Designing a minibinder against an SRCR domain-containing protein

The target is an SRCR domain-containing protein from Holothuria leucospilota.

Target sequence: MSHVLTLSIISVISVDSGSVIQDVRLVNGTSQSSGRIEVLHKGEWGTVCEDGWNLTDSNVVCRQLGYPTALETYRHAFFGEGSGFIWSNELQCIGNESFLSECKQDESRDPVCNHQQDVGVRCGSKRINVC

Starting binder: MEKLSNEEVADLFDIVQYKVIEKLYKKKEKNAKEKAKKIRIEFLKTFVKLYNSGELKGLVDKEIVLKMLEFAKNRPSLKEYKDIIESMIKEVSQ

Predicted complex (target, then binder):
Amino acid sequence: MSHVLTLSIISVISVDSGSVIQDVRLVNGTSQSSGRIEVLHKGEWGTVCEDGWNLTDSNVVCRQLGYPTALETYRHAFFGEGSGFIWSNELQCIGNESFLSECKQDESRDPVCNHQQDVGVRCGSKRINVC
Amino acid sequence: MEKLSNEEVADLFDIVQYKVIEKLYKKKEKNAKEKAKKIRIEFLKTFVKLYNSGELKGLVDKEIVLKMLEFAKNRPSLKEYKDIIESMIKEVSQ
């Protein structure tokens, strides 16, 4: 019991010191390759604000999830309003990153967002290749 | 006509709805938010009607129709339409 608690504390501390965005997921999509973008930060899942978010950022999300690219960025909480924190720091993804955590951040901006601005995505995969 | 996969149907449904809704916001339509809600509900009603009439037989499975309805039921912004959506779920489930 105590060893499990100790390992859990060390893991949380290490994650907090080494990463701003720890993971990404798609929620509430009608397909596995689409949905509301949620990011893991400090052990908690939150949403991403549409202000400052573009298709290039969505490409990185899709690549991190194992898809080749993003086909569409969905605004206006198209896939539903989430809850919790809203990631509003502007990402400056170049588009070739493998993880969102590799994108530069502009922490000097703090746009006011609400969950009606939660971003979604549809990722692409090869579906037409029937040979 | 070849049957679309459930994922292809879901994608087409989302694409069409989003293109219409995005135009409302780009034109800065008055009441774009309320119009978008009505558009989503009318798309669902029409889709269920076509499914129940058999006009989508062989193109669309019950599973994807119910999945689309369940996602709509759980949207907070559509809470005022919850009873209508649940009624459509019952109709499709029979």

Every structure and binding outcome here is a computed prediction, not a measurement.

Q: The first trial swaps the binder's Arg75, a loop residue that hydrogen-bonds to the backbone of target Ala77 and Phe78. Which direction does predicted binding move with Arg75His?

A: Upward. His75 keeps the bond to target Phe78, trades the Ala77 bond for one to the Gly80 backbone, and rests against Phe79. Elsewhere, binder Asp11 gains a salt bridge to target Arg122. The compact ring probably suits this target loop by offering both hydrogen bonding and a flat surface. This variant becomes the working design.

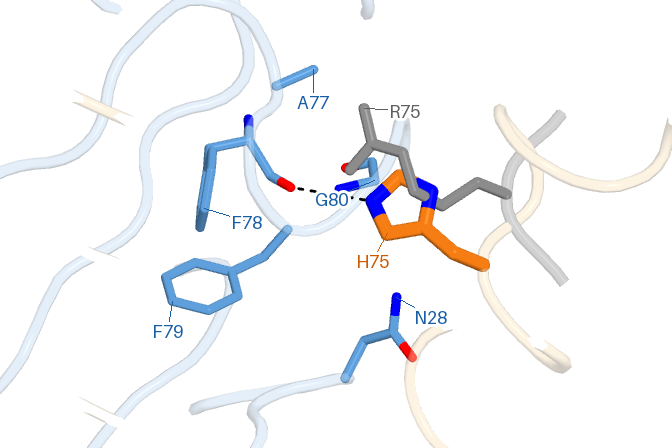
Arg75His beside target Ala77, Phe78, Phe79 and Gly80, with the old side chain gray, the new one orange and target residues blue. Each close-up shows one of several predicted models, with close polar atoms joined by dashes; some don't hold up in repeat predictions, and the text doesn't count them.

Q: Arg40, in the binder's second helix, lies against target Phe78 and hydrogen-bonds to its backbone. In which direction does Arg40Ala push binding?

A: Downward, in the model. Ala40 has no lasting contact with the target, the binder shifts position, and the salt bridges to target Glu72 and Arg122 disappear. Arginine's long reach likely helps hold the binder in place, and Arg40 stays.

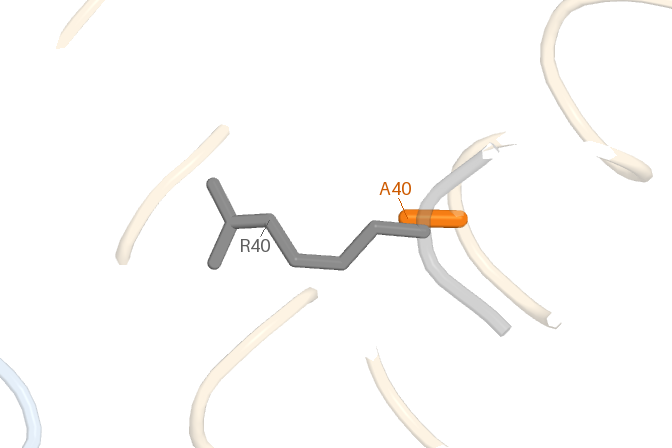
Arg40Ala, with the old binder laid onto the new pose and no target residue near enough to draw.

Q: Would Arg40Ile, which puts a branched hydrophobic side chain in place of that same partner of target Phe78, disrupt binding?

A: Yes, predicted binding is severely disrupted. Ile40 also fails to engage the target, and binder Phe71 loses touch with target Asn28 and Phe79. Hydrophobic bulk apparently cannot stand in for arginine's length and hydrogen-bonding tip.

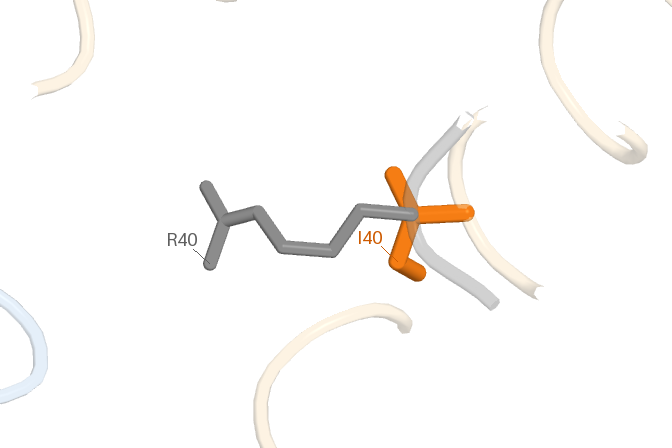
Arg40Ile, with the old binder overlaid on the new pose and no target residue within drawing range.

Q: Tyr18, in the binder's first helix, nestles against target Tyr74, Arg75 and Phe78 and hydrogen-bonds to the backbone of that arginine. Does Tyr18Asn leave affinity intact?

A: No, predicted affinity drops. Asn18 hydrogen-bonds to target Glu72 and the Thr73 backbone and still touches Tyr74, but gives up Arg75 and Phe78. The new polar contacts seem a poor exchange for a broad aromatic ring, and the working design keeps Tyr18.

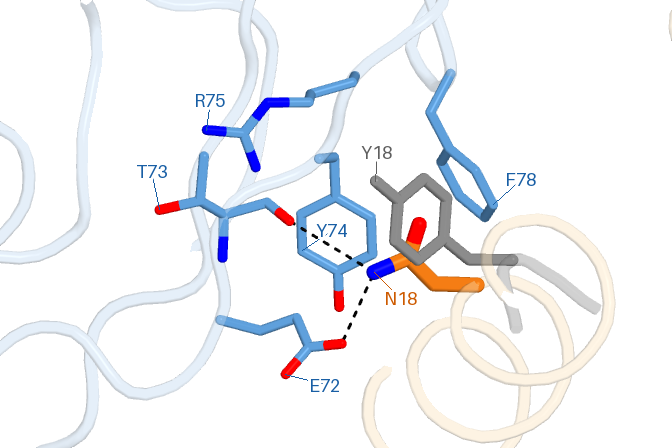
Tyr18Asn with target Glu72, Thr73, Tyr74, Arg75 and Phe78.

Q: Asp14, also in the binder's first helix, hydrogen-bonds to target Thr30 and touches Phe78. What verdict would you give Asp14Glu?

A: Unfavourable; computed binding goes down. Glu14 keeps both contacts, reaches target Tyr74 and Phe79, and forms a salt bridge with Arg122, while binder Lys33 parts from target Gln116. These contacts do not readily explain the decline, though the longer side chain may fit less comfortably.

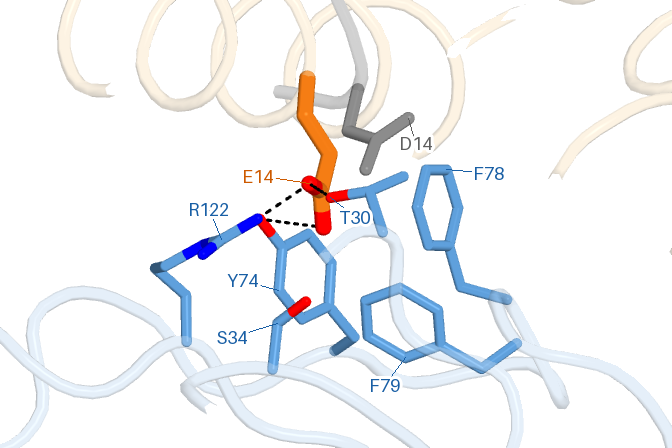
Asp14Glu among target Thr30, Ser34, Tyr74, Phe78, Phe79 and Arg122.

Q: This trial changes a residue in each binder helix. Ile15 touches target Glu72 and Tyr74; Lys33 forms a salt bridge with target Glu81 and touches Gln116; Phe71 covers target Asn28, Gly29, Thr30 and Phe79. Which direction does binding move with Ile15His, Lys33Met and Phe71Lys together?

A: Nowhere; the prediction stays about flat. His15 hydrogen-bonds to target Glu72, Met33 keeps only Gln116, and Lys71 keeps only Asn28. Binder Asp11 trades its salt bridge with target Arg122 for a hydrogen bond to Ser31. Gains and losses may cancel, but the individual effects cannot be separated. None of these swaps is kept.

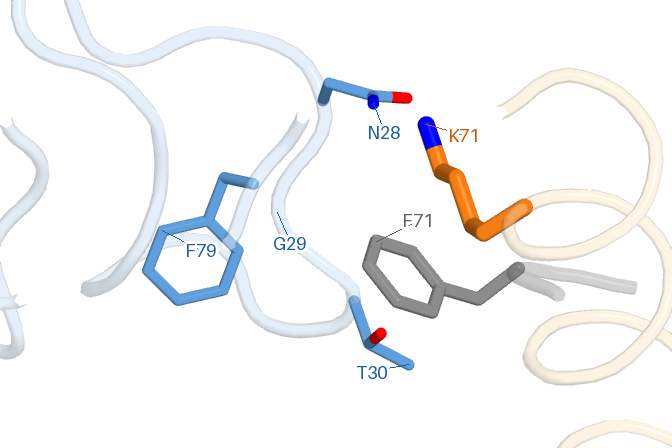
Phe71Lys beside target Asn28, Gly29, Thr30 and Phe79.

Q: On the binder's first helix, Ala10 grazes target Thr30, Tyr18 lies against target Tyr74, Arg75 and Phe78, and Lys19 forms a salt bridge with target Glu72. In which direction do Ala10Phe, Tyr18Trp and Lys19Met together push binding?

A: Steeply downward, by prediction. The binder cannot be placed reliably on the target, so its new contacts are unknown. Crowding by the larger rings or loss of the charge pair could be responsible, but no single swap can be blamed.

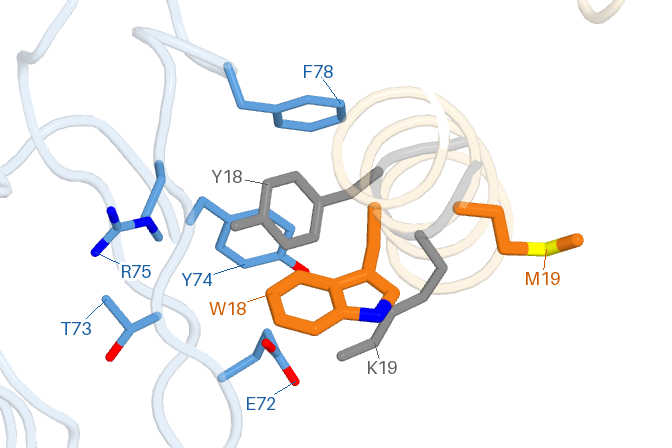
Tyr18Trp and Lys19Met, laid onto the earlier design's pose, near target Glu72, Tyr74, Arg75 and Phe78.

Q: Ile21, in the binder's first helix, only brushes target Phe78. Would Ile21Val disrupt binding?

A: Yes, modelled binding is weakened. Valine is one carbon smaller and makes no persistent target contact. Even a light touch beside Phe78 may matter, or isoleucine may support neighbouring binder side chains. Ile21 stays.

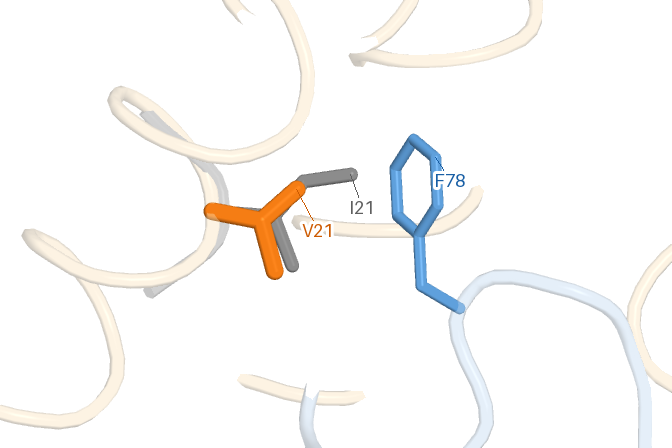
Ile21Val beside target Phe78.

Q: Farther along that helix, binder Tyr25 leans on target His76. Does Tyr25Gly leave affinity intact?

A: No, predicted affinity drops sharply, and no dependable bound arrangement emerges. Glycine removes the ring that meets His76 and also tends to destabilize helices, so either effect could contribute.

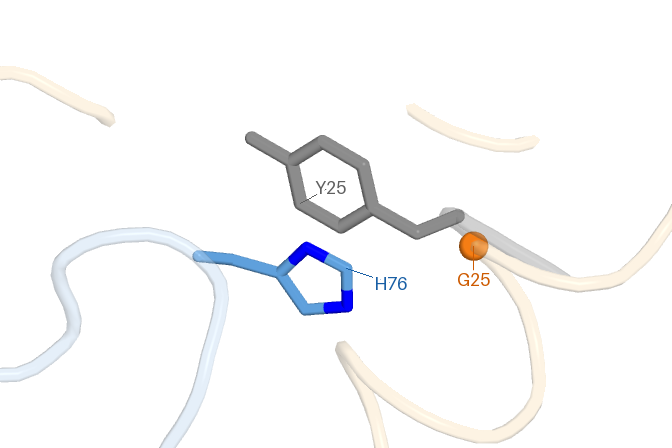
Tyr25Gly with target His76.

Q: Binder Asp14 offers a short, charged side chain to target Thr30 and Phe78. What verdict would you give the longer, uncharged replacement Asp14Gln?

A: Strongly unfavourable; expected binding goes far down. Gln14 still hydrogen-bonds to target Thr30 and touches Phe78, and it adds a hydrogen bond to Arg122, so the contacts alone do not account for this. Taken with the glutamate result, it suggests that extra length is unwelcome and that losing the charge may cost more still.

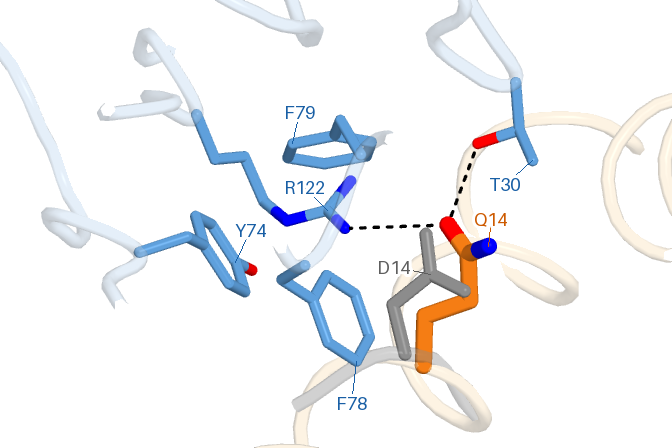
Asp14Gln among target Thr30, Tyr74, Phe78, Phe79 and Arg122.

Q: Phe71, in the binder's third helix, spreads across target Asn28, Gly29, Thr30 and Phe79. Which direction does binding move with Phe71Val?

A: Upward, in the prediction. Val71 touches only target Thr30, but binder Ala10 and Met68 now settle against that threonine too. Binder Asp11 gains a hydrogen bond to target Ser31 while losing its salt bridge to Arg122, and binder Asp14 loses its bond to Thr30. A smaller hydrophobic side chain may let the helices close around this target loop. Val71 joins His75 in the working design.

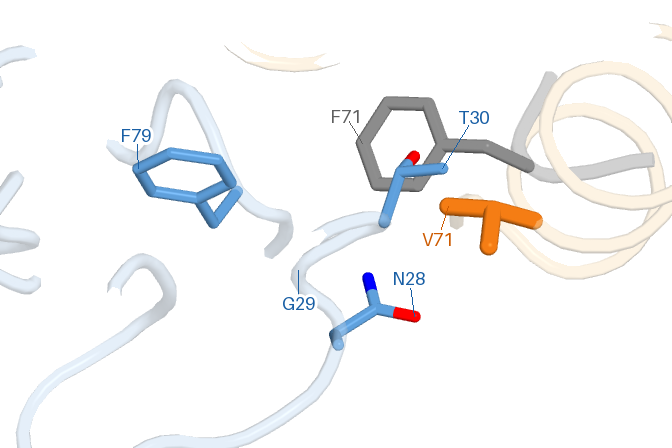
Phe71Val beside target Asn28, Gly29, Thr30 and Phe79.

Q: Gln17, in the binder's first helix, touches target Phe78, while Phe43 in its second helix and Ser77 in its loop have no regular target partner. In which direction do Gln17Val, Phe43Met and Ser77Tyr together push binding?

A: Upward, as modelled. Val17 still meets target Phe78, Met43 remains off the interface, and Tyr77 lies against target Ala77 and Glu81, hydrogen-bonding to the latter. Binder Asp11 also gains a bond to target Ser34, while binder Glu7 loses one to Ser31. The tyrosine's added reach is a plausible contributor, but no swap is tested alone. All three enter the working design.

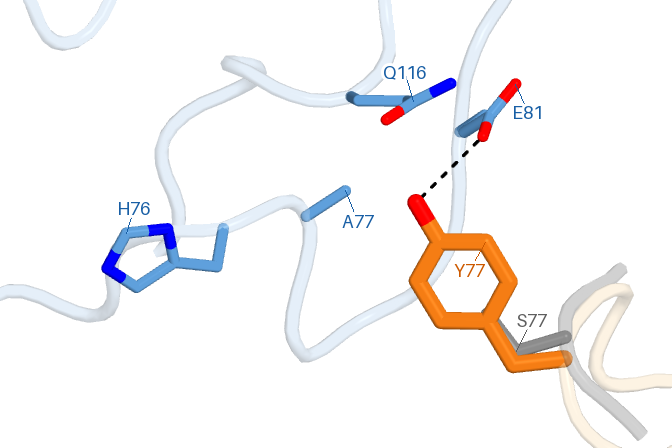
Ser77Tyr near target His76, Ala77, Glu81 and Gln116.

Q: In this working design, Arg40 still rests against target Phe78 and bonds to its backbone. Would Arg40Met disrupt binding?

A: Yes, predicted binding is badly disrupted. Met40 finds no stable target contact, and binder Asp11 loses its bonds to target Ser31 and Ser34. Methionine is long and flexible but lacks arginine's charged, hydrogen-donating tip, which is probably what this position needs.

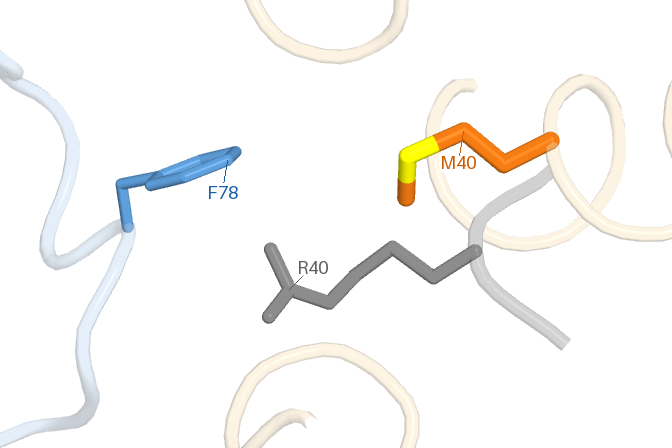
Arg40Met beside target Phe78.

Q: Lys67, in the binder's third helix, lies along target Thr30 and hydrogen-bonds to its backbone. Does Lys67Val leave affinity intact?

A: No, computed affinity drops. Val67 only skims Thr30, and its side chain cannot form a hydrogen bond. Binder Asp14 regains its own bond to that threonine, but this apparently does not compensate. Lys67 stays.

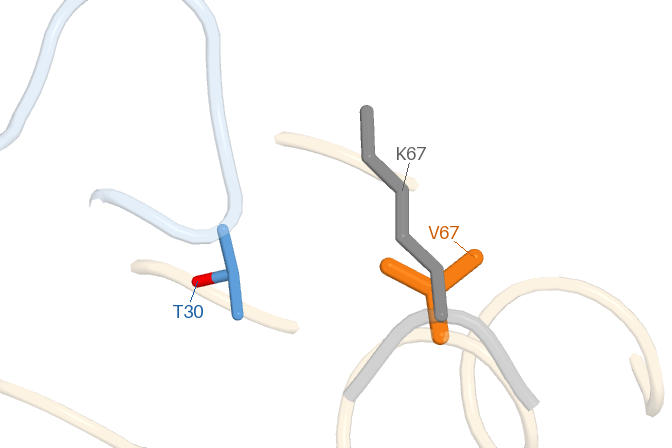
Lys67Val beside target Thr30.

Q: Binder Ile21 sits at the fringe of target Phe78, hardly in contact. What verdict would you give Ile21Leu, which keeps the size but moves the branch point?

A: Very unfavourable; predicted binding falls a long way. Leu21 makes fuller contact with Phe78, yet binder Asp11 loses its bond to target Ser34, and binder Lys67 its bond to the target Thr30 backbone. Since valine also fares worse, isoleucine's particular shape may help seat the wider interface.

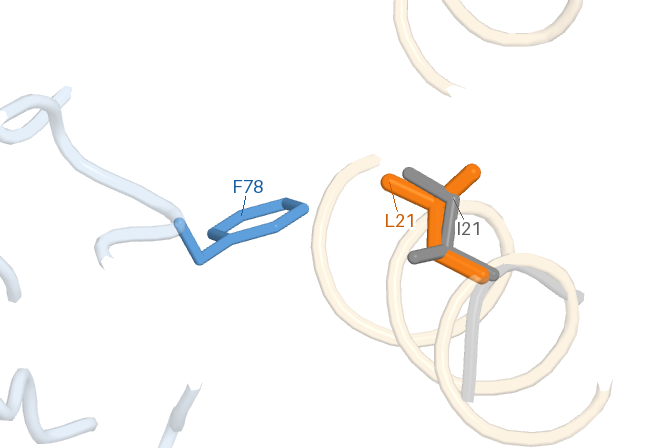
Ile21Leu beside target Phe78.

Q: In the working design, Asp14 now touches only target Phe78. Which direction does binding move with Asp14Pro?

A: Far downward, in the model. Pro14 touches target Thr30 and Phe78, but its neighbours rearrange: binder Ile15 leaves target Glu72 and Tyr74 for Arg122, and binder Tyr18 no longer lies against target Arg75. Proline lacks the backbone hydrogen that a helix relies on and likely distorts this stretch. Asp14 stays.

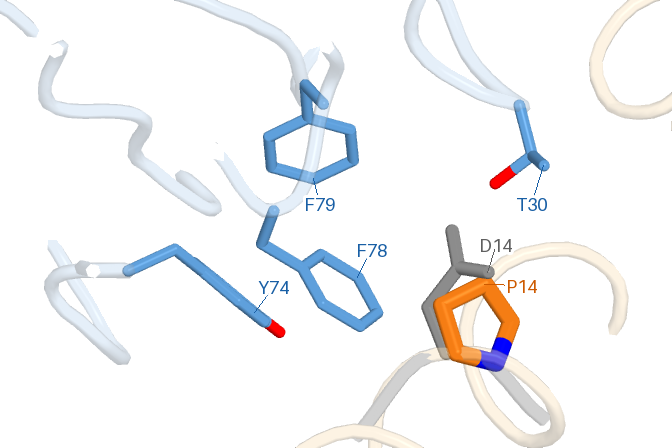
Asp14Pro among target Thr30, Tyr74, Phe78 and Phe79.

Q: Pro76, between His75 and Tyr77 in the binder's loop, sits against target Gly80. In which direction does Pro76Gly push binding?

A: Downward, by prediction. Gly76 has no consistent target contact, binder His75 loses its bonds to the backbone of target Phe78 and Gly80, and the salt bridge from binder Lys33 to target Glu81 breaks. Here proline's rigidity probably holds the loop in a shape that presents His75 to the target.

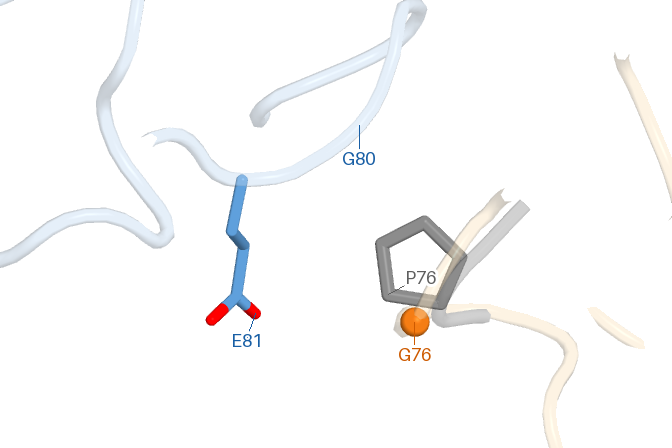
Pro76Gly near target Gly80 and Glu81.

Q: Glu7, early in the binder's first helix, rests against target Ser31. Would Glu7Ser disrupt binding?

A: No, predicted binding looks essentially undisturbed. The shorter Ser7 just grazes Ser31, suggesting that this peripheral contact contributes little. With no clear gain, the working design keeps Glu7.

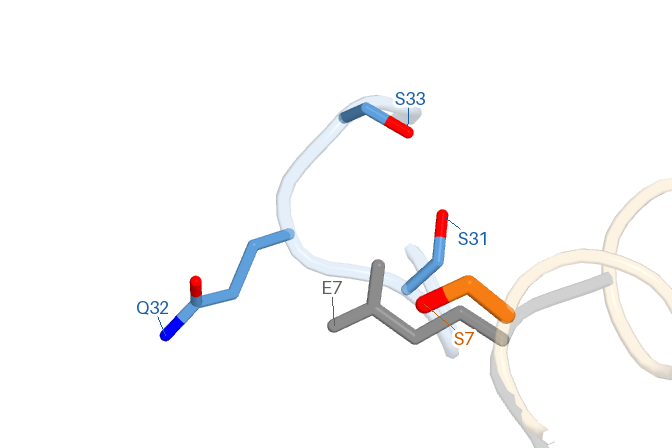
Glu7Ser near target Ser31, Gln32 and Ser33.

Q: Binder Arg40 meets target Phe78 through both close contact and a hydrogen bond to its backbone. Does the aromatic swap Arg40Trp leave affinity intact?

A: No, expected affinity drops steeply. Trp40 does lie against Phe78, but the hydrogen bond is gone, as is the salt bridge from binder Lys33 to target Glu81. Every replacement tried at position 40 loses that backbone bond, which suggests that touching Phe78 is not enough.

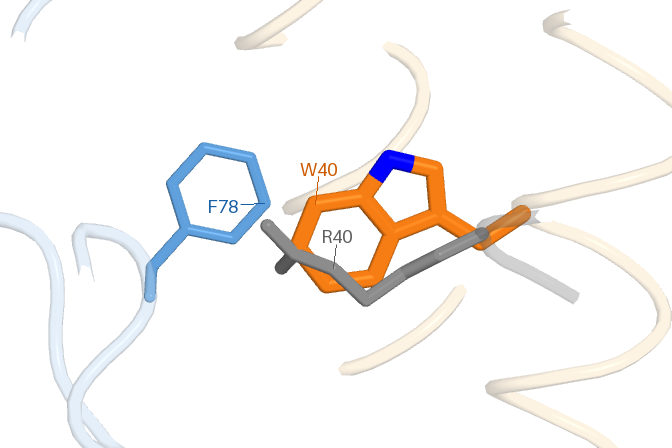
Arg40Trp beside target Phe78.

The best design overall carries Gln17Val, Phe43Met, Phe71Val, Arg75His and Ser77Tyr. It is predicted to bind far better than the starting binder, and its interface is modelled with confidence.

Final binder: MEKLSNEEVADLFDIVVYKVIEKLYKKKEKNAKEKAKKIRIEMLKTFVKLYNSGELKGLVDKEIVLKMLEVAKNHPYLKEYKDIIESMIKEVSQ

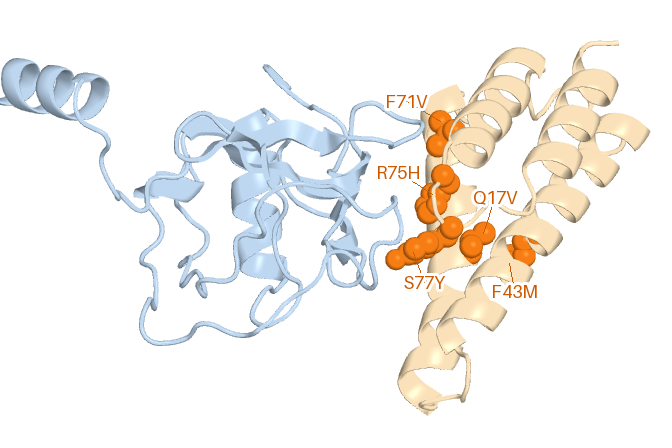
The whole final complex, with the target pale blue, the binder pale orange and side chains that differ from the start as orange spheres.

The predictions favor a binder that surrounds target Phe78 and hydrogen-bonds to the backbone of its loop. Binder Arg40 and His75 supply those bonds, with Pro76 apparently bracing the histidine. On the binder's first helix, the favored side chains are a short aspartate at 14, isoleucine at 21, and tyrosines at 18 and 25 to cover target Tyr74 through His76. Binder Tyr77 extends the interface to target Ala77 and Glu81, though its predicted benefit is seen only alongside Val17 and Met43.

Around target Thr30, the predictions favor a small hydrophobic residue at binder position 71 and a long hydrogen-bond donor at 67, with Asp11 bonding to target Ser31 and Ser34 nearby. Binder Lys19 and Lys33 pair with target Glu72 and Glu81, respectively, although neither is tested alone. Binder position 7 tolerates a shorter side chain.

They disfavor hydrophobic replacements for binder Arg40 or Lys67, removing the rings at 18 or 25, reshaping Ile21, putting a longer side chain or proline at 14, and loosening the loop with glycine at 76. On this target, extra contacts alone do not ensure better predicted binding; fit and well-placed hydrogen bonds to the target's backbone appear to matter more.